# Fitting an antibody to the helices of a DUF1844 protein

How does an antibody grip a surface where oily and charged groups lie side by side? This largely helical site, on a DUF1844 domain-containing protein from a Vulcanimicrobiota bacterium, mixes leucines and methionines with threonines, acids and bases. Covering the hydrophobic groups can pay, but polar neighbours that lose their water need new partners.

The target sequence: MPTVDRMLLEIITTLMLSAHAYLGESPERAADPPSAEIAIDVASVAFERVKERLSSDERLALVQMLTDIRLLYVRKRDA

The starting antibody Fv: VH: EVQLVESGGGLVQPGGSLRLSCAASGYTFSKYRMHWVRQAPGKGLEWVGYNYLEEGFINYNEKFKGRFTISSDKSKNTAYLQMNSLRAEDTAVYYCSRGNSFRPFDYWGQGTLVTVSS VL: DIQMTQSPSSLSASVGDRVTITCRASQAIYYFLAWYQQKPGKAPKLLIYSAFFLQTGVPSRFSGSGSGTDFTLTISSLQPEDFATYYCQEFFSVRYTFGQGTKVEIK

Predicted structure:
Amino acid sequence: MPTVDRMLLEIITTLMLSAHAYLGESPERAADPPSAEIAIDVASVAFERVKERLSSDERLALVQMLTDIRLLYVRKRDA
Amino acid sequence: EVQLVESGGGLVQPGGSLRLSCAASGYTFSKYRMHWVRQAPGKGLEWVGYNYLEEGFINYNEKFKGRFTISSDKSKNTAYLQMNSLRAEDTAVYYCSRGNSFRPFDYWGQGTLVTVSS
Amino acid sequence: DIQMTQSPSSLSASVGDRVTITCRASQAIYYFLAWYQQKPGKAPKLLIYSAFFLQTGVPSRFSGSGSGTDFTLTISSLQPEDFATYYCQEFFSVRYTFGQGTKVEIK
């Protein structure tokens, strides 16, 4: 049975991939920045709740992913 | 259009040093990671490291830590790979490539050959 | 570090064949896998990012599938220009580990 830490890591990564797709970076979906914002917000909250339980490598990976998706969101929102 | 152009390769003796450059154009330099990837003749691809100016991150393949240094000059849109204490096994084509957390190596330069030989 | 193992190391196929290449990660990388094509004397070219998504300009005969640790690149109808070496690469761990490559030869 996966721990809550592993479950939240799965959720965070899935939400960030979904947000990336909602920002027009995937042929699978039409751009939908409001849905991307929801995905980013929930992923951010989940990360804050779990980050002290992650390895330093995992924490670095998620920080970089969140940074990248937030920058993309701002670019797409302001375009 | 995105363009990446490596330069600075050549022949160098074991124990020597060489600095490679990667000139970037067609995008906002600081908003992407700039990676170095090498490929020894007839071999596969091996990641060397990256610099990510937006967050101030530099990360290395542990194999090269201490001998190779990655840096950038934002005013010139140029990344550098400083290679010291070179060995014969460092002979490879060295590529630069940009990416982010979702699209890791979307554009590559043409590569520059480094040959380490007596 | 994450180990990336490709299978097979090489294959021969005829034009029109369906070709599959697999890639296995030694630990979970979720969807953060890319596939590259490299022709002799050229830089690698991104084909698939985030396990499924086709890079701009890549023909639709290329597709990717999988998640977690097991991933597949498929060429639905092999063309003469698809003779190349194919690499998978993880980008979750921020170590950017490549598979050893799969050489595809046209019979």

All structures, and all judgments of whether binding rises, falls or holds, come from computation rather than measurement. Antibody residues are marked HC (heavy chain) or LC (light chain) and numbered sequentially along each; unmarked residues are the target's. Each variant is compared with the template, the best design so far.

## Variant 1

HC Phe57 rests on Gln64, LC Tyr30 on Leu9, Glu10 and Thr13, and LC Phe92 on Met65. Does HC Phe57Leu/LC Tyr30Gln/LC Phe92Tyr make a better, worse or equivalent binder?

A far worse one, by prediction. No reliable complex emerges. Losing aromatic surface may matter, but the substitutions cannot be judged separately.

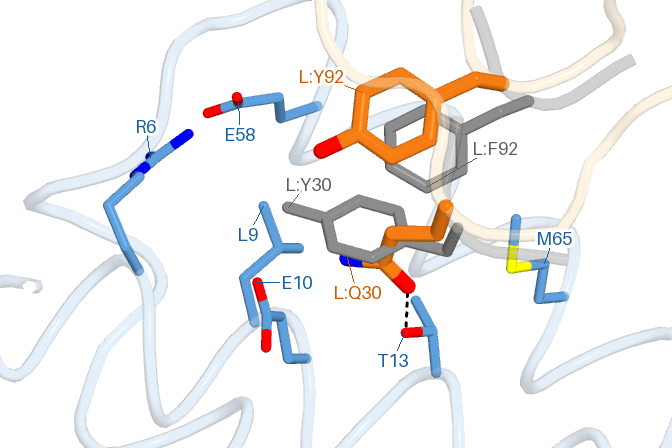
LC Tyr30Gln/LC Phe92Tyr near Leu9, Glu10, Thr13 and Met65, with old side chains gray, new ones orange and target residues blue. Throughout, dashed lines are the polar contacts of just the one model drawn; the discussion ignores those that don't recur across predictions.

## Variant 2

LC Tyr30 covers Leu9, Glu10 and Thr13, while LC Val94 touches Leu60. How does binding shift, if at all, with LC Tyr30Arg/LC Val94Lys?

It is predicted to shift sharply downward, with no dependable placement. Despite the acids nearby, these charges may sit poorly against the leucines.

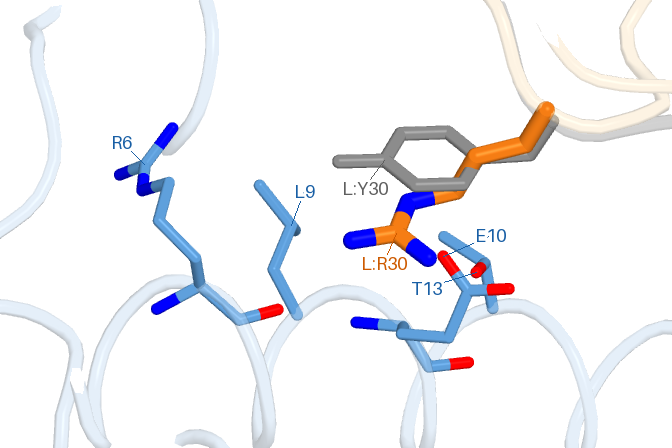
LC Tyr30Arg, laid onto the template's pose, near Arg6, Leu9, Glu10 and Thr13.

## Variant 3

Those same light-chain contacts are in play, along with HC Tyr32, which has no steady partner. What does HC Tyr32Gln/LC Tyr30Ser/LC Val94Lys do to binding?

It greatly weakens predicted binding and leaves the pose uncertain. LC Lys94 recurs and is a suspect, though it never appears alone.

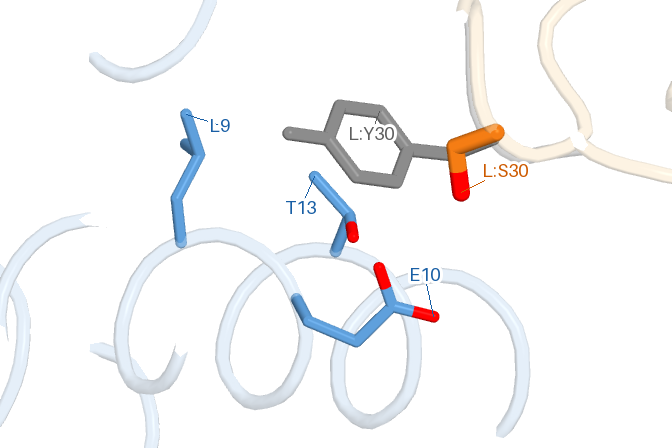
LC Tyr30Ser, laid onto the template's pose, near Leu9, Glu10 and Thr13.

## Variant 4

Beside LC Tyr30, LC Tyr31 leans on Leu17, and the framework residue LC Tyr49 hydrogen-bonds to the Glu25 backbone. What is the likely effect of LC Tyr30Val/LC Tyr31Phe/LC Tyr49Val?

Likely a loss in binding. No trustworthy pose shows why, although none of the replacements can make a side-chain hydrogen bond.

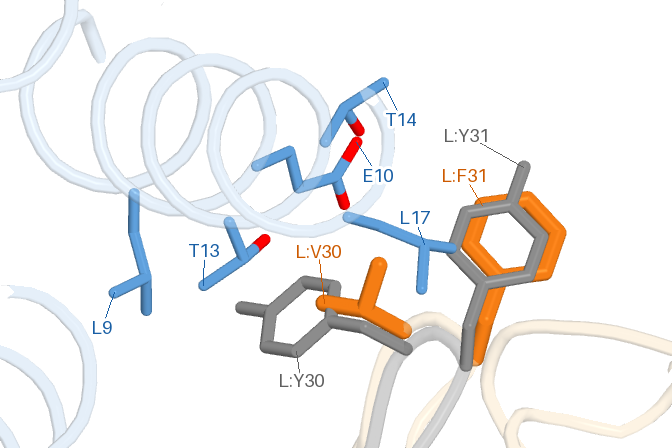
LC Tyr30Val/LC Tyr31Phe near Leu9, Glu10, Thr13, Thr14 and Leu17.

## Variant 5

HC Asn100 grazes Asp68, HC Arg103 holds Glu25 by a salt bridge and a backbone hydrogen bond, and LC Tyr30 still covers Leu9, Glu10 and Thr13. Is HC Asn100Glu/HC Arg103Lys/LC Tyr30Asn better, worse or equivalent?

Better, by prediction, and it becomes the template. LC Asn30 hydrogen-bonds to Thr13, Thr14 and the Glu10 backbone, while HC Glu54 gains a salt bridge to Arg75. HC Lys103 has no steady contact, and HC Glu100 sits near the like-charged Glu25. The short amide's fit to the helix may outweigh those apparent costs, though its contribution is not isolated.

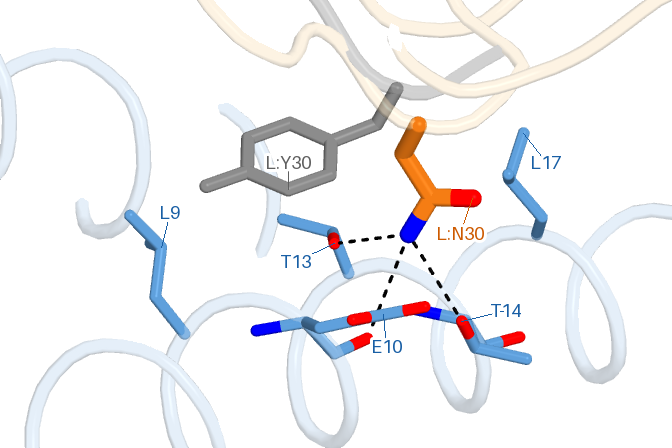
LC Tyr30Asn near Leu9, Glu10, Thr13, Thr14 and Leu17.

## Variant 6

LC Phe91 only brushes Met65, and LC Phe92 now lies against Leu9 and Thr13. Which way, if any, does LC Phe91Asp/LC Phe92Gln move binding?

Steeply downward in the prediction, with no convincing complex. Polar groups probably replace these rings poorly, whether in covering the target or supporting their own loop.

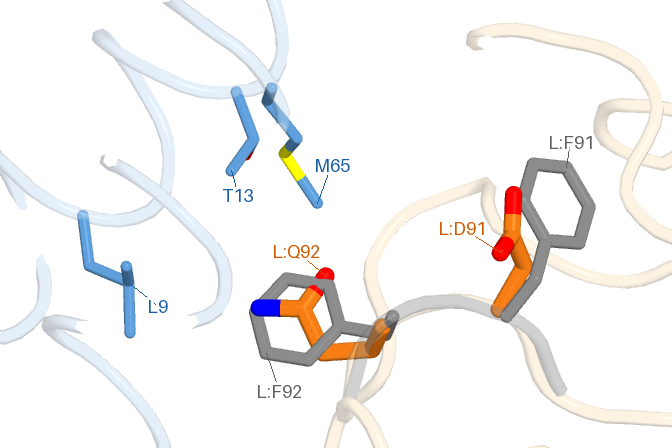
LC Phe91Asp/LC Phe92Gln, laid onto the template's pose, near Leu9, Thr13 and Met65.

## Variant 7

HC Phe102 nestles among Met16, His20, Met65 and Ile69, while LC Val94 meets Leu60 and Ala61. What does HC Phe102Met/LC Val94Tyr do?

It weakens modelled binding. The antibody docks differently, with HC Met102 on Thr13, Thr14 and Leu17, and LC Tyr94 on Ser26 and Pro27. The original fit may depend on shape as well as hydrophobicity.

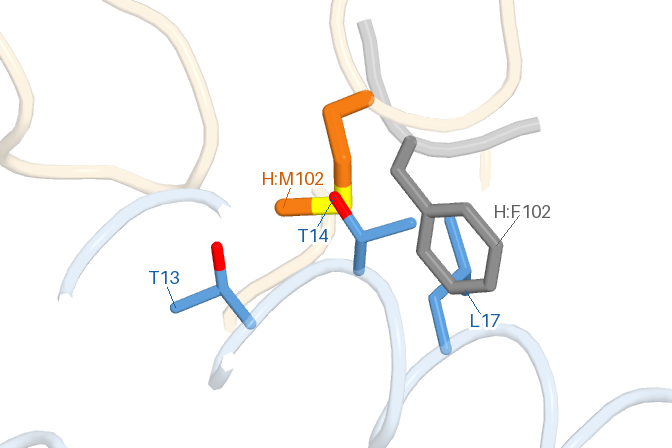
HC Phe102Met near Thr13, Thr14 and Leu17, with the old binder laid onto the new pose.

## Variant 8

HC Tyr52 hydrogen-bonds to Asp68, LC Phe32 spans Thr13, Leu17 and Met65, and LC Arg95 pairs with Asp57. What should we expect from HC Tyr52Glu/LC Phe32Ile/LC Arg95Phe?

Likely weaker binding. In an altered pose, LC Ile32 retains only Leu17, and the other replacements find no stable partner. Offering Asp68 another acid and depriving Asp57 of its countercharge could both hurt.

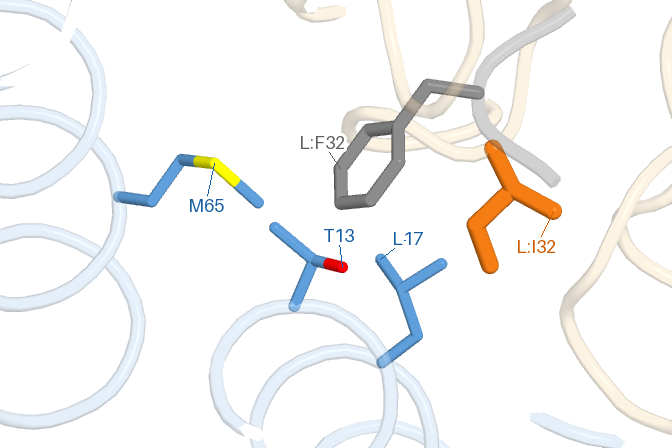
LC Phe32Ile near Thr13, Leu17 and Met65.

## Variant 9

HC Phe102 sits among Met16, His20, Met65 and Ile69, and LC Asn30 bonds to Glu10, Thr13 and Thr14. How would you rate HC Phe102Met/LC Asn30Ser?

Far worse, as computed, and without a reliable pose. Methionine lacks the flat ring, and serine may be too short to reproduce the amide's bonds.

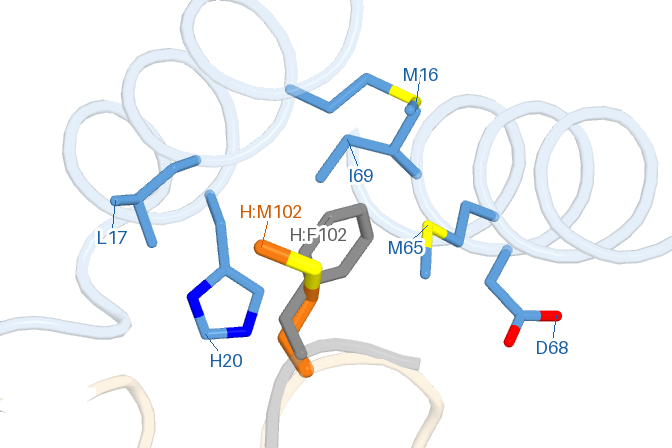
HC Phe102Met near Met16, Leu17, His20, Met65 and Ile69.

## Variant 10

HC Glu100 lies near the like charge of Glu25, and LC Phe91 hardly reaches Met65. Does binding shift with HC Glu100Trp/LC Phe91Pro?

It is predicted to fall a long way. HC Trp100 packs against Asp68 and Leu72, and LC Pro91 still grazes Met65, but the HC Glu54 salt bridge to Arg75 disappears. The bulky indole or the rigid proline may disturb neighbouring loops.

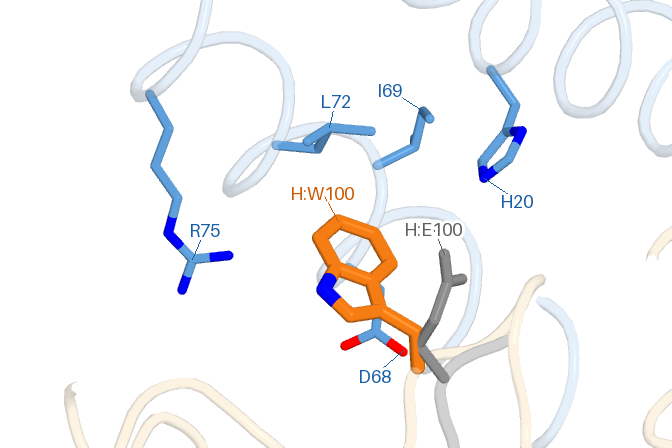
HC Glu100Trp near His20, Asp68, Ile69, Leu72 and Arg75.

## Variant 11

LC Phe91 skims Met65, and LC Val94 rests on Leu60 and Ala61. What does LC Phe91Leu/LC Val94Leu do to binding?

It weakens predicted binding greatly. Both leucines keep the old contacts, so local packing does not explain it. Farther off, the heavy chain loses contacts with Arg75 and Leu71, perhaps reflecting a small shift of the antibody.

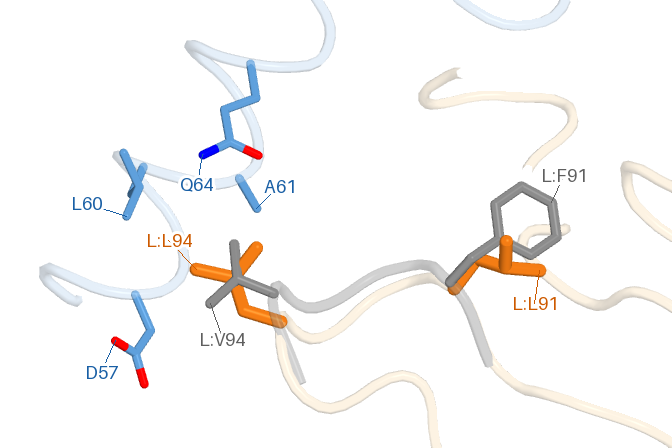
LC Phe91Leu/LC Val94Leu near Asp57, Leu60, Ala61 and Gln64.

## Variant 12

HC Lys31 lies against Arg75, positive beside positive, while LC Phe32 covers Thr13, Leu17 and Met65. What is the likely effect of HC Lys31Glu/LC Phe32Val?

Likely a large loss. HC Glu31 does form a salt bridge with Arg75, but LC Val32 scarcely reaches Leu17. The new ion pair apparently cannot repay the lost packing.

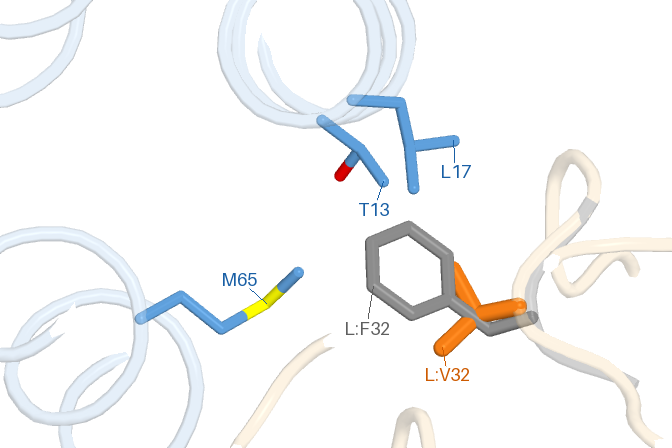
LC Phe32Val near Thr13, Leu17 and Met65.

## Variant 13

HC Lys31 still faces Arg75, and HC Glu55 lies on Thr67 and Leu71. Is HC Lys31Tyr/HC Glu55Ala better, worse or equivalent?

Better in the prediction, so both substitutions join the template. HC Tyr31 packs against Arg75 without repulsion, HC Ala55 just brushes Thr67, and HC Tyr52 adds packing on Asp68. Relieving a charge clash and withdrawing a carboxylate from beside a leucine could each help.

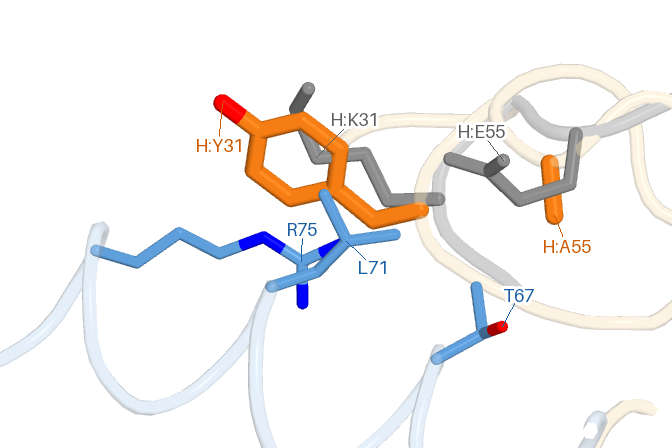
HC Lys31Tyr/HC Glu55Ala near Thr67, Leu71 and Arg75.

## Variant 14

HC Phe102 now touches Leu17 as well as Met16, His20, Met65 and Ile69, and LC Arg95 pairs with Asp57. Where does HC Phe102Val/LC Arg95Gln take binding?

Far downward, by prediction. HC Val102 reaches only Leu17 and His20, LC Gln95 has no lasting contact, and LC Asn30 loses its bonds to Glu10 and Thr14. A half-filled pocket and a missing salt bridge probably loosen the whole fit.

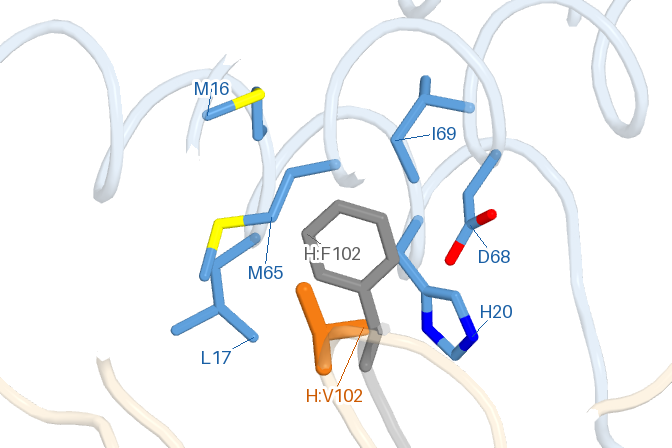
HC Phe102Val near Met16, Leu17, His20, Met65 and Ile69.

## Variant 15

HC Glu54 touches Leu71 and pairs with Arg75, while HC Phe102 fills its pocket. What does HC Glu54Tyr/HC Phe102Ser do?

It severely weakens modelled binding. HC Tyr54 lies on Thr67 instead, and HC Ser102 keeps only His20. A small polar residue presumably leaves the hydrophobic pocket empty, and the lost salt bridge may add to the cost.

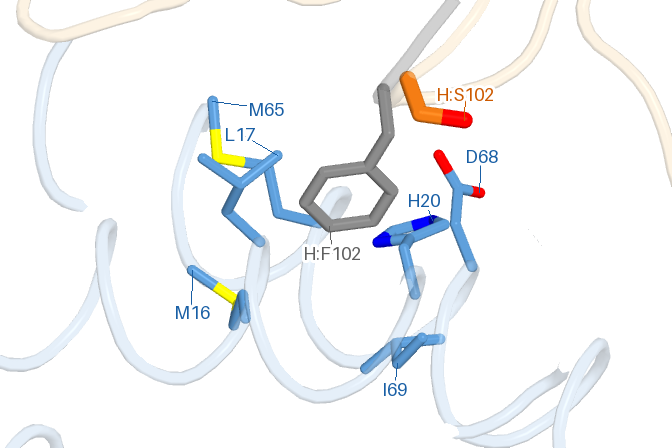
HC Phe102Ser near Met16, Leu17, His20, Met65 and Ile69.

## Variant 16

HC Tyr52 packs against and hydrogen-bonds to Asp68, and LC Phe32 covers Thr13, Leu17 and Met65. What is the likely effect of HC Tyr52Phe/LC Phe32Tyr?

Likely a gain, and this becomes the template. HC Phe52 gives up the hydrogen bond but packs on Asp68 and Leu71. LC Tyr32 keeps its packing and adds a bond to the Thr13 backbone. A hydroxyl may be worth more there than beside Asp68, which has other partners, but the two changes are not tested apart.

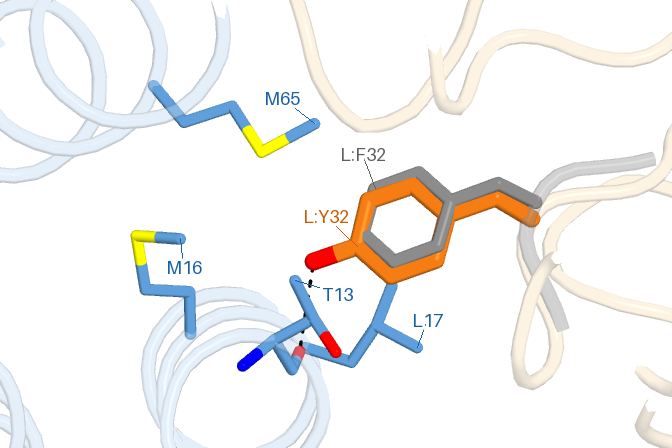
LC Phe32Tyr near Thr13, Met16, Leu17 and Met65.

## Variant 17

HC Lys103 grazes His20, and LC Val94 touches Asp57, Leu60 and Ala61. Does HC Lys103Pro/LC Val94Ile make a better, worse or equivalent binder?

A much worse one, as computed. HC Pro103 has no steady contact, LC Ile94 keeps Leu60 and Ala61, and HC Glu100 loses a hydrogen bond it had been making to His20. Proline may reshape the loop that carries HC Phe102.

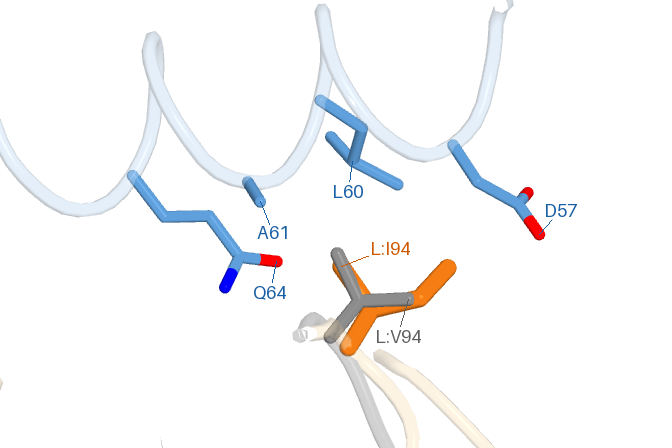
LC Val94Ile near Asp57, Leu60, Ala61 and Gln64.

## Variant 18

HC Tyr50 hydrogen-bonds to Gln64, and LC Val94 meets Asp57, Leu60 and Ala61. How does binding shift, if at all, with HC Tyr50Asn/LC Val94Ile?

Predicted binding holds about steady, and the template stays. HC Asn50 has no steady partner, but HC Arg33 gains a bond to Gln64, perhaps compensating. LC Ile94 again packs on Leu60 and Ala61, and its apparent tolerance here points to proline as the previous variant's problem.

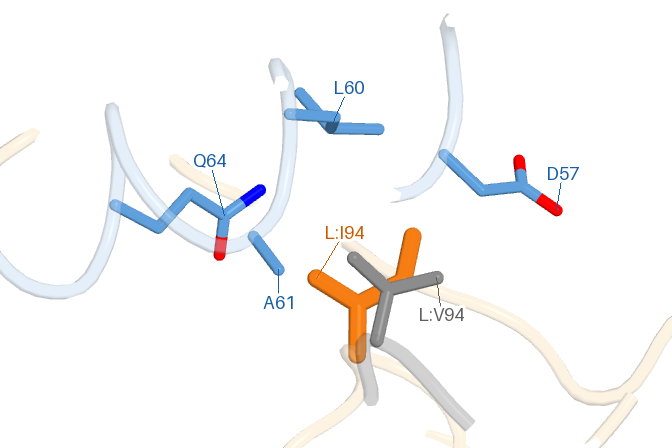
LC Val94Ile beside Asp57, Leu60, Ala61 and Gln64.

## What this target asks of a binder

The best design is variant 16, which carries forward the substitutions of variants 5 and 13. It has a confidently modelled interface and is predicted to bind far better than the start.

Its sequence: VH: EVQLVESGGGLVQPGGSLRLSCAASGYTFSYYRMHWVRQAPGKGLEWVGYNFLEAGFINYNEKFKGRFTISSDKSKNTAYLQMNSLRAEDTAVYYCSRGESFKPFDYWGQGTLVTVSS VL: DIQMTQSPSSLSASVGDRVTITCRASQAINYYLAWYQQKPGKAPKLLIYSAFFLQTGVPSRFSGSGSGTDFTLTISSLQPEDFATYYCQEFFSVRYTFGQGTKVEIK

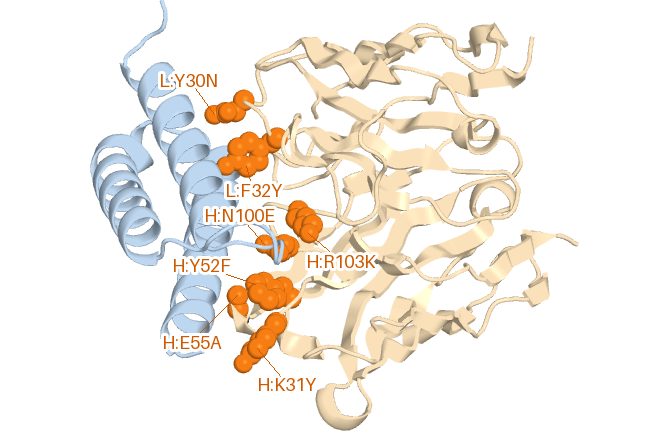
The final complex, with the target pale blue, the binder pale orange and side chains that differ from the start as orange spheres.

Substitutions always came in groups, so these preferences are inferences. The predictions favor aromatic rings at the hydrophobic centre: HC Phe102 among Met16, His20, Met65 and Ile69, and LC Tyr32 across Thr13, Leu17 and Met65. Around them, they favor the short amide of LC Asn30 by Thr13 and Thr14, HC Phe52 against Leu71, neutral HC Tyr31 against Arg75, and a compact branched residue, valine or isoleucine, at LC 94.

The favored design also pairs its charges: HC Arg33 with Asp68, HC Glu54 with Arg75, and LC Arg95 with Asp57. HC Ser101 gives Asp68 a further hydrogen bond, while the bond from HC Tyr50 to Gln64 appears dispensable.

The predictions discourage non-aromatic residues at HC 102 or LC 32, lysine at LC 94 and proline at HC 103. They also favor keeping LC Phe91: it hardly meets the target, yet every variant replacing it fares far worse, suggesting that a residue can serve an interface by supporting its neighbours.